# Substitutions in a minibinder against thioredoxin

A phenylalanine on a helix of the target, a thioredoxin from Campylobacterota, offers a binder an aromatic ring in an otherwise acidic neighbourhood. The binder here is a helical miniprotein of 67 residues.

Target sequence: MSDIVIACPHCKSLNKLPKKDEYKKAVCGVCKGNLLENKAISVDSYDEFQKIVNSVTVPVIIDFWAEWCGPCQMFAPIFNKVAGSFPLQAQFIKVNTDKNQQAAMQFGIRSIPTIVALKDGVEIDRAMGALDEFSFSMWVDKIVES

Starting binder: GNVMKARILADSIKSKKQMKRQKHVFTRLIEETKDPKDREKMKEILKELRKKLGEDKDIDELLELLN

Folding the sequences together gives this model.
Amino acid sequence: MSDIVIACPHCKSLNKLPKKDEYKKAVCGVCKGNLLENKAISVDSYDEFQKIVNSVTVPVIIDFWAEWCGPCQMFAPIFNKVAGSFPLQAQFIKVNTDKNQQAAMQFGIRSIPTIVALKDGVEIDRAMGALDEFSFSMWVDKIVES
Amino acid sequence: GNVMKARILADSIKSKKQMKRQKHVFTRLIEETKDPKDREKMKEILKELRKKLGEDKDIDELLELLN
Repeated sequence: MSDIVIACPHCKSLNKLPKKDEYKKAVCGVCKGNLLENKAISVDSYDEFQKIVNSVTVPVIIDFWAEWCGPCQMFAPIFNKVAGSFPLQAQFIKVNTDKNQQAAMQFGIRSIPTIVALKDGVEIDRAMGALDEFSFSMWVDKIVES
Repeated sequence: GNVMKARILADSIKSKKQMKRQKHVFTRLIEETKDPKDREKMKEILKELRKKLGEDKDIDELLELLN
């Protein structure tokens, strides 16, 4: 039985869990936070970005954004809300393109917001522009089920 | 419209796990829909989904929101 690896949504520490169809409890080994309370995590450095992307075994959903970007600000609450529906099923990461320029360059980000989906460290899809809750939730579900 | 979105969403759901994931989207669609005819159509969509998935607490709660 394979394990899953995810970054804690509260403290970003990597956690290794046995793979299950349903988790009734899951607690971070470092901060003791509830891993089932999923939310987006901010990744401000390229080293941290590489560590998380290369270690996590579930799909990674990345929101590339910037503080000056109005549509990015409107999308942020949607991104975080949808993250709450995918505990231990997808890793939701926010990357501020002004703070983490290397990650943005690696994925060729030329407009924001841009949302990128990774599986096993490899980009499998992207969506450009702010999505509404319906569209974004459907998109993530397809990624997780693929 | 929101009835079309509800149909598309319901058709995409193949398991109770997916139903749980998408409950918040259904809730938003219901809250945004005021027309009684559209709300009745959403109720029928959810009843069809319940036939497909079997009894499901999340579907029952959504049906209550439409009453």

Nothing was measured at the bench: all structures and outcomes here are computed predictions.

At the start, the binder's first helix lays Lys5 and Ile8 against that ring, target Phe134, and Leu9 against target Met138. Its second helix adds Val25 to this hydrophobic patch and supplies most of the polar contacts, through Gln18, Arg21, Gln22, His24 and Arg28. Each trial alters the best design so far, the incumbent, and is compared with it.

## Trial 1: K37E

What does K37E, a charge reversal in the binder's third helix, do?

Prediction: It is harmless in the model, but offers no gain and is not kept. Neither lysine nor glutamate makes lasting contact with the target here.

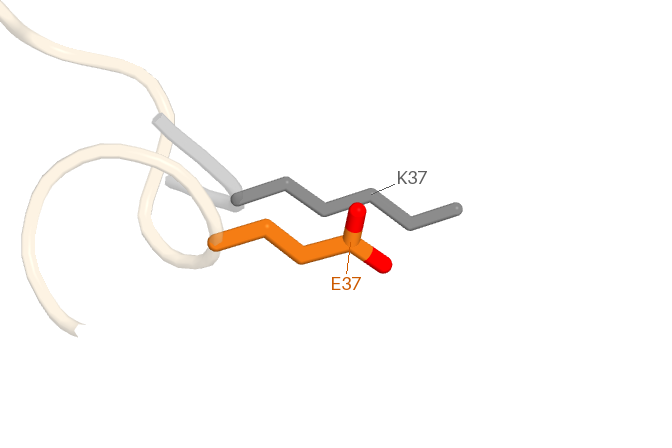
K37E, with the old side chain gray and the new one orange; target residues, blue in close-ups, are too distant to appear. These views use one predicted model apiece and draw its polar contacts as dashes; a bond that most other predictions lack is treated as absent in the text.

## Trial 2: Q18N

How does Q18N, which shortens an amide in the second helix, fare?

Prediction: A much weaker binder is expected. Binder Gln18 hydrogen-bonds to target Asp141 and rests against target Glu145, whereas the variant cannot be placed reliably. Asparagine may hold its amide in an unsuitable geometry. The incumbent stays.

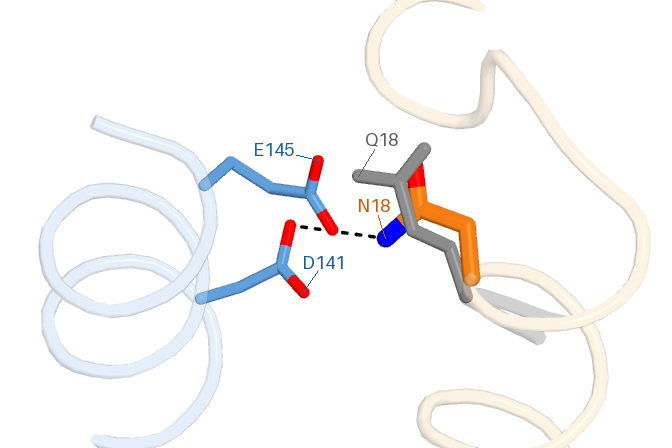
Q18N beside target Asp141 and Glu145.

## Trial 3: Q18S

What if Q18S puts a hydroxyl at the same position?

Prediction: This substitution is predicted to be helpful, and the variant becomes the incumbent. Binder Ser18 keeps the hydrogen bond to target Asp141, against which binder Gln22 now also packs, although binder Lys5 loses its salt bridge to target Asp132. A compact hydroxyl may satisfy the carboxylate while letting the helix settle more snugly.

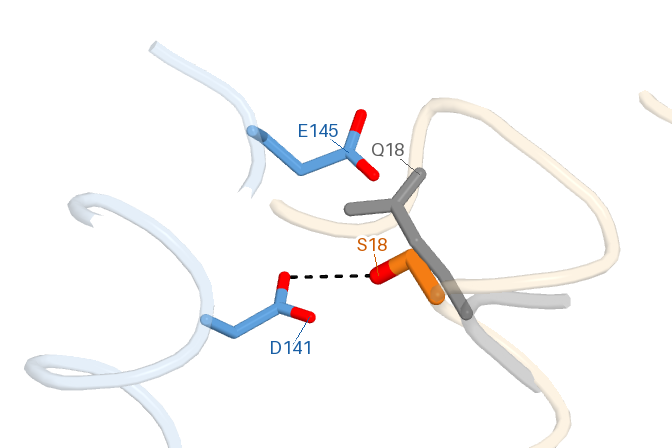
Q18S beside target Asp141 and Glu145.

## Trial 4: K5I and S18F

What follows when K5I and S18F make the interface more hydrophobic?

Prediction: The pair is predicted to be very harmful and is dropped. In the incumbent, Lys5 leans on target Phe134 and Ser18 bonds to target Asp141; the variant has no dependable placement. Phenylalanine cannot replace that hydrogen bond, but either substitution could be responsible.

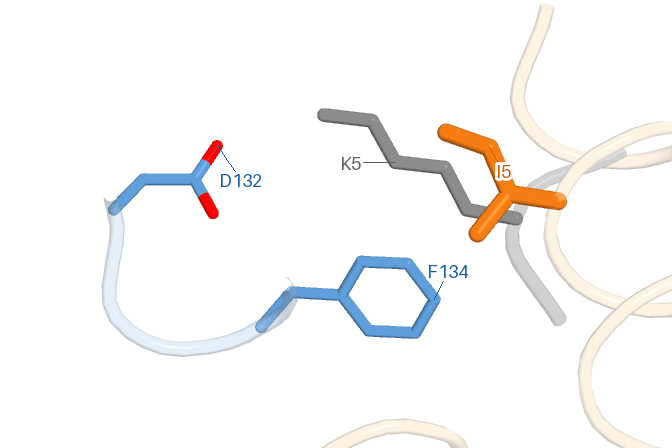
K5I near target Asp132 and Phe134.

## Trial 5: L29I

Does L29I, which moves a side-chain branch in the second helix, matter?

Prediction: The binder is expected to be neither stronger nor weaker, so its Leu29 stays. Leucine only grazes target Phe134, while isoleucine packs against it without evident benefit.

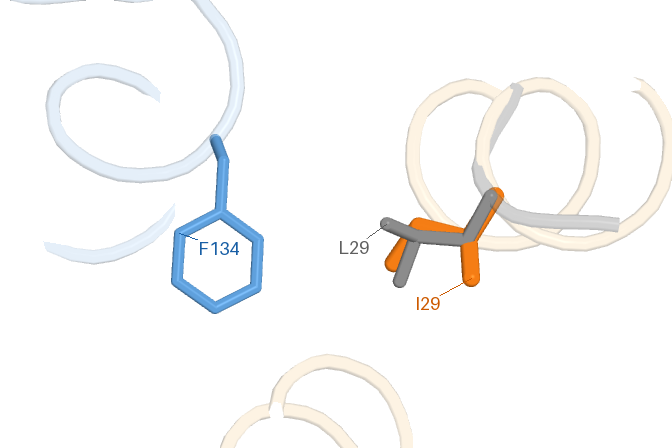
L29I beside target Phe134.

## Trial 6: K17H and S18A

How do the adjacent substitutions K17H and S18A fare?

Prediction: The variant is expected to be a far weaker binder and is discarded. Binder Lys17 hydrogen-bonds to the backbone of target Asp21, and binder Ser18 to target Asp141. Histidine has less reach and alanine no hydroxyl, so either might explain why no trustworthy complex emerges.

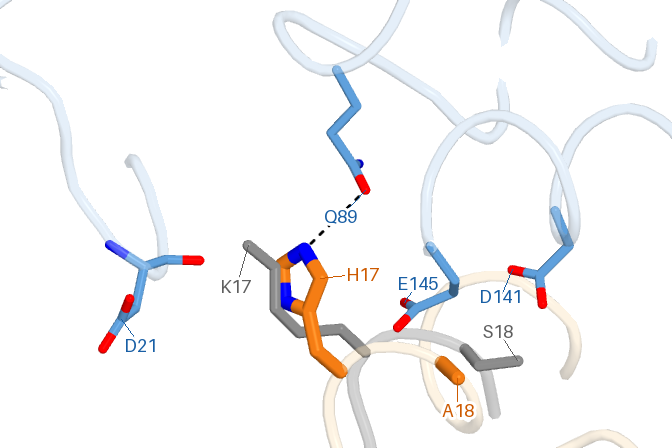
K17H and S18A with target Asp21, Gln89, Asp141 and Glu145.

## Trial 7: S18Y and H24Q

What happens when S18Y accompanies H24Q in the second helix?

Prediction: Together they are predicted to be severely harmful, and neither is kept. The incumbent's Ser18 hydrogen-bonds to target Asp141, and its His24 to target Ser85 and Glu133. The variant's contacts are uncertain. Tyrosine may be too bulky for serine's place, but its effect cannot be separated from that of glutamine.

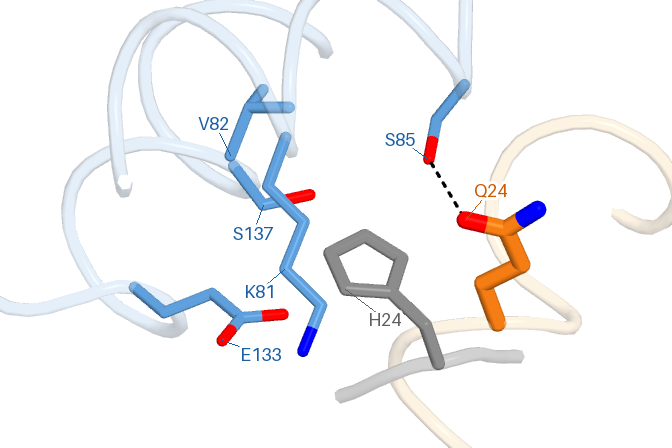
H24Q near target Lys81, Ser85 and Glu133.

## Trial 8: Q22H and H24R

What do Q22H and H24R do in the middle of that helix?

Prediction: A far weaker binder is expected, so the incumbent stands. Binder Gln22 hydrogen-bonds to the backbone and side chain of target Ser137, while binder His24 links target Ser85 and Glu133. With both replaced, the model finds no convincing arrangement, and this trial alone cannot assign the blame.

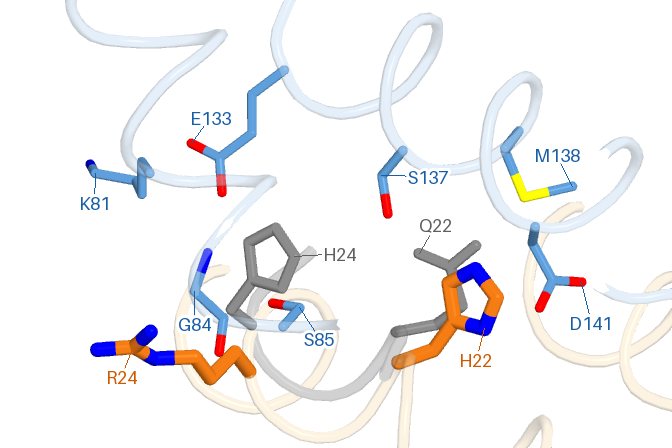
Q22H and H24R among target Lys81, Ser85, Glu133, Ser137 and Asp141.

## Trial 9: H24R

How does H24R fare alone?

Prediction: It is expected to give a stronger binder, the new incumbent. Binder Arg24 gives up histidine's hydrogen bonds to target Ser85 and Glu133 and lies against target Lys81. Elsewhere, binder Leu9 reaches target Phe134, and binder Lys17 and Lys20 form salt bridges with target Asp21 and Glu22, respectively. The benefit may come from this wider adjustment. The result also implicates Q22H in the previous trial.

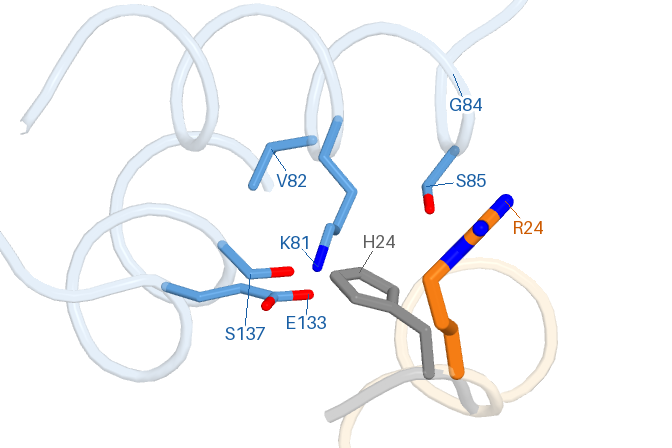
H24R near target Lys81, Ser85 and Glu133.

## Trial 10: R21L

What comes of R21L, a trade of charge for hydrocarbon in the second helix?

Prediction: It is predicted to be very harmful and is rejected. Binder Arg21 packs against target Phe86, Gln89 and Val144, hydrogen-bonds to that glutamine, and forms salt bridges with target Asp141 and Glu145. Leucine offers only packing, which probably explains why the variant finds no reliable position.

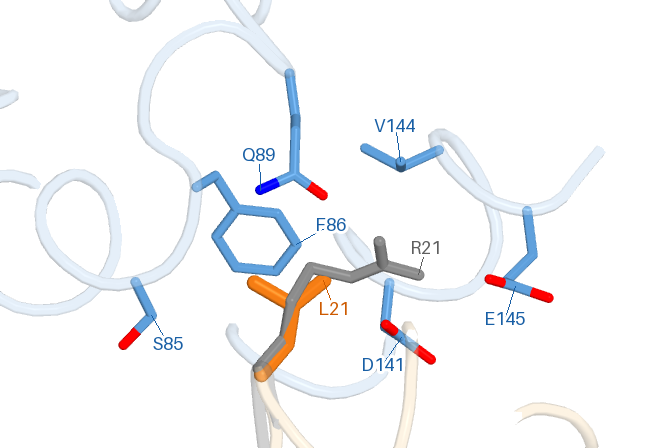
R21L, laid onto the earlier design's pose, with target Phe86, Gln89, Asp141, Val144 and Glu145.

## Trial 11: L9F and K20I

How does the binder respond to L9F in its first helix and K20I in its second?

Prediction: It is expected to be weaker, and the pair is dropped. Binder Phe9 covers target Phe134 and Met138 as leucine does, but binder Ile20 forfeits the salt bridge to target Glu22, and binder Ile8 leaves target Met138. New contacts, including binder Lys5 with target Asp132 and binder Ser18 with target Glu145, apparently fail to compensate. Either substitution could carry the cost.

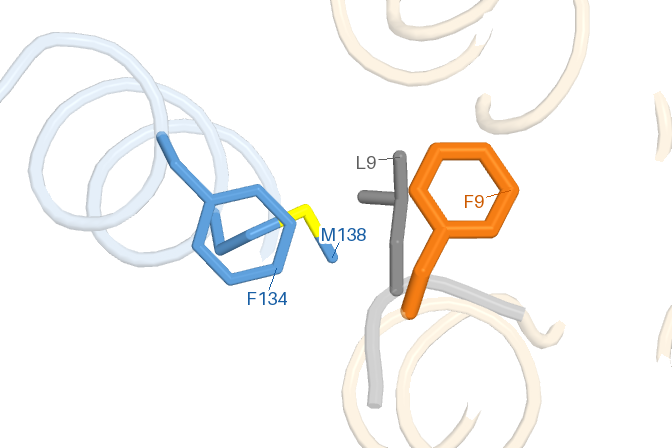
L9F beside target Phe134 and Met138.

## Trial 12: K37E

What does K37E do in the present incumbent?

Prediction: Again it is predicted to be harmless, and again it is not adopted. Binder position 37 still has no stable target contact. The salt bridge from binder Lys20 to target Glu22 disappears, suggesting that it is dispensable.

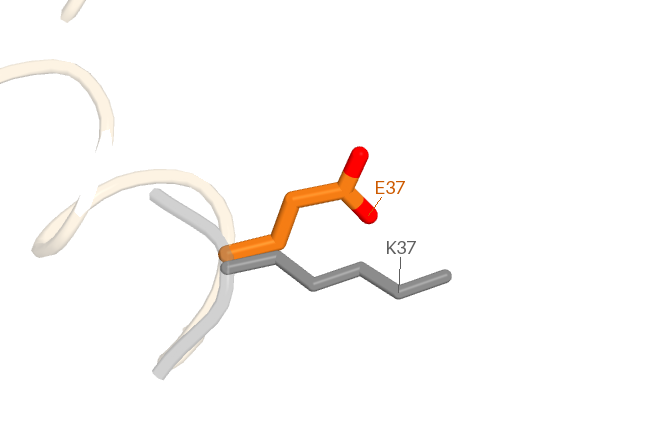
K37E, with no target residue near enough to draw.

## Trial 13: K23H

What is the effect of K23H in the second helix?

Prediction: About equal binding is expected, and the incumbent remains. Although binder position 23 lies between interface residues, neither lysine nor histidine engages the target consistently.

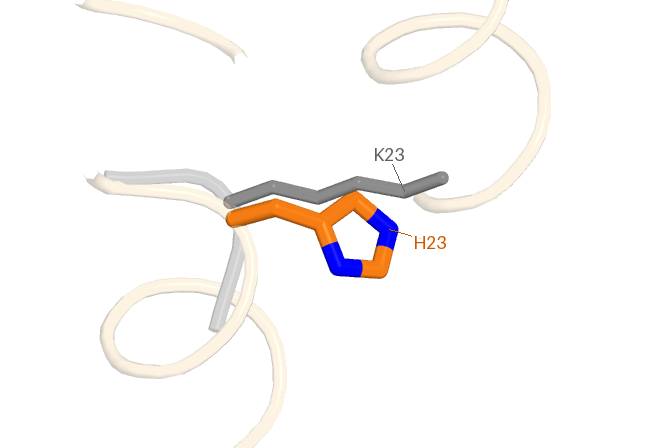
K23H, with no target residue within drawing distance.

## Trial 14: K5Y and K17G

What happens when K5Y and K17G replace lysines in the first and second helices?

Prediction: The combination is predicted to be highly harmful and is not kept. Binder Lys5 rests on target Phe134, and binder Lys17 pairs with target Asp21; the variant's placement is unresolved. Glycine removes that charge pairing and may loosen the helix, though tyrosine's bulk could also contribute.

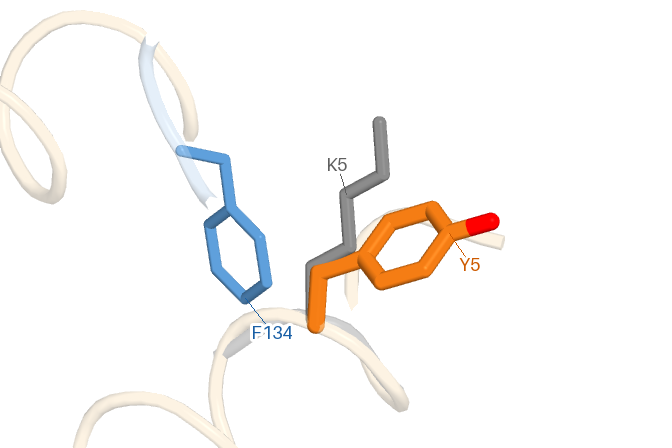
K5Y, laid onto the earlier design's pose, beside target Phe134.

## Trial 15: Q22S

How does Q22S, which brings a smaller polar side chain, fare?

Prediction: The variant is expected to be a much weaker binder, so the binder keeps Gln22. That glutamine hydrogen-bonds to target Ser137 and packs against target Asp141, while serine yields no credible complex. Taken with the histidine variant, this suggests that both glutamine's reach and its amide matter.

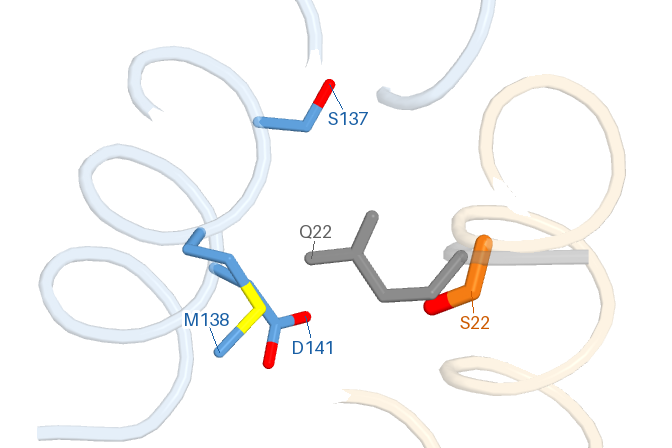
Q22S near target Ser137, Met138 and Asp141.

## Trial 16: R21K and R28K

What do R21K and R28K, both preserving charge, do?

Prediction: They are predicted to be very harmful together and are discarded. Binder Arg21 bridges target Asp141 and Glu145, and binder Arg28 pairs with target Glu133; the lysine variant docks nowhere with confidence. Lysine may be unable to reproduce the branching network at binder position 21, but neither substitution is tested alone.

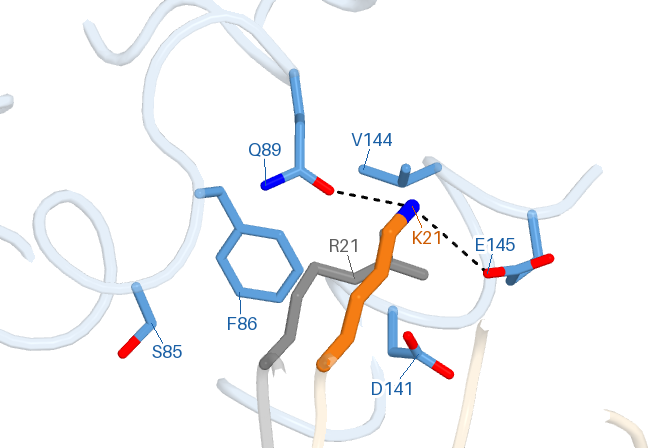
R21K among target Phe86, Gln89, Asp141 and Glu145.

## Trial 17: K17R

What about K17R, the opposite exchange, early in the second helix?

Prediction: It is predicted to be harmful, and binder Lys17 stays. Lysine packs against target Asp21 and forms a salt bridge with it, whereas arginine hardly brushes it. Positive charge alone seems insufficient without a shape that fits.

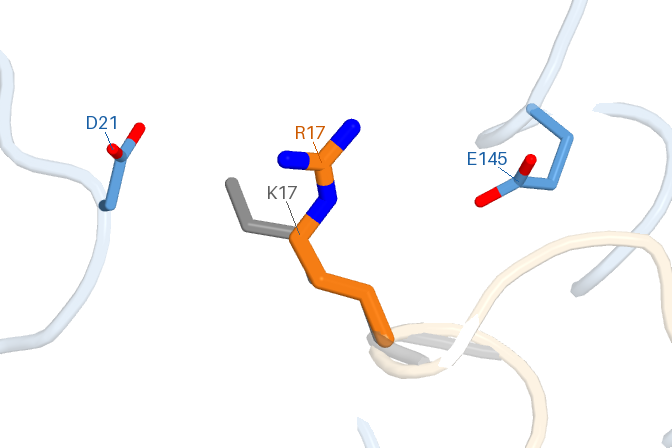
K17R near target Asp21 and Glu145.

## Trial 18: A6F and R28M

What results from A6F in the first helix and R28M in the second?

Prediction: The pair is predicted to be helpful, and both substitutions enter the incumbent. Binder Arg28 forms a salt bridge with target Glu133 but sits close to the positive target Lys81. Methionine packs against the glutamate instead, plausibly relieving repulsion. Binder position 6 has no persistent target contact before or after, and binder Leu9 loses touch with target Phe134. The contacts point toward R28M, but an indirect contribution from A6F cannot be excluded.

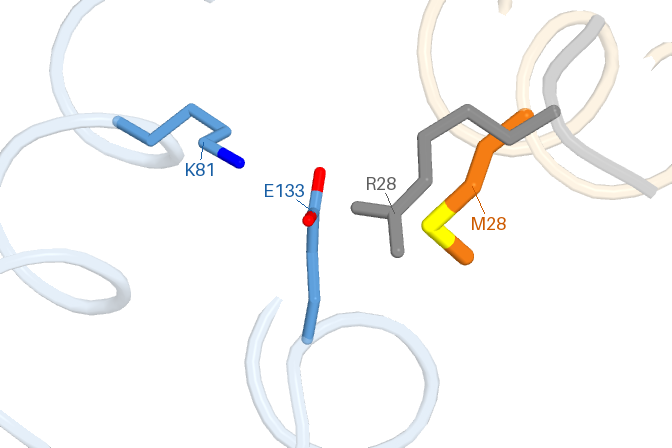
R28M beside target Lys81 and Glu133.

## Trial 19: E64K

How does E64K, a charge reversal in the fourth helix, fare?

Prediction: It is predicted to be harmless but brings no advantage, so it is left out. Neither side chain holds a contact with the target.

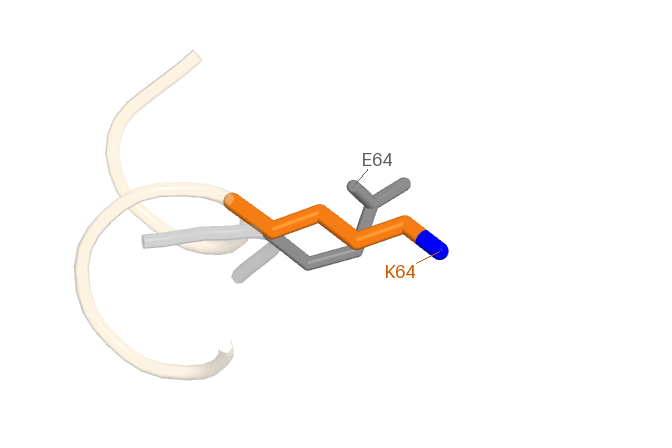
E64K, with no target residue close enough to show.

## The resulting design

The best design carries A6F, Q18S, H24R and R28M, and is expected to be a far stronger binder than the starting one.

Final sequence: GNVMKFRILADSIKSKKSMKRQKRVFTMLIEETKDPKDREKMKEILKELRKKLGEDKDIDELLELLN

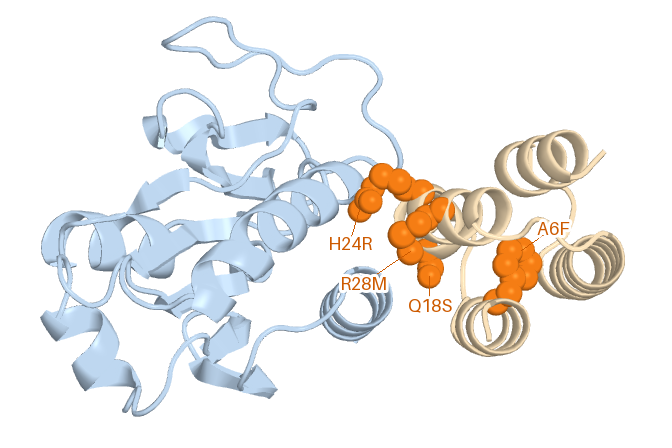
The whole final complex, with the target pale blue, the binder pale orange and the side chains that differ from the start as orange spheres.

## What this target wants from a binder

The predictions favor a closely fitted polar helix beside a hydrophobic patch. In the confidently modelled final interface, binder Arg21 spans target Gln89, Asp141 and Glu145, and binder Gln22 holds target Ser137. Binder position 17 prefers lysine to arginine opposite target Asp21. Binder position 18 does best with serine's small hydroxyl facing target Asp141, and accepts glutamine but not asparagine.

Around target Phe134 and Met138, the modelled binder supplies aliphatic surface from Lys5, Ile8, Leu9, Val25 and Leu29. Arginine is favored at binder position 24, where it ultimately hydrogen-bonds to target Ser85 and the backbone of target Lys81. Neutral methionine at binder position 28 suits target Glu133, at least alongside A6F.

The predictions argue against replacing binder Arg21 or Gln22, and against assuming that a similar side chain will preserve a polar contact. Aromatic residues and alanine at binder position 18 also look risky, though they appear only in paired substitutions. Changes at binder positions 23, 37 and 64, which do not engage the target, bring no predicted gain.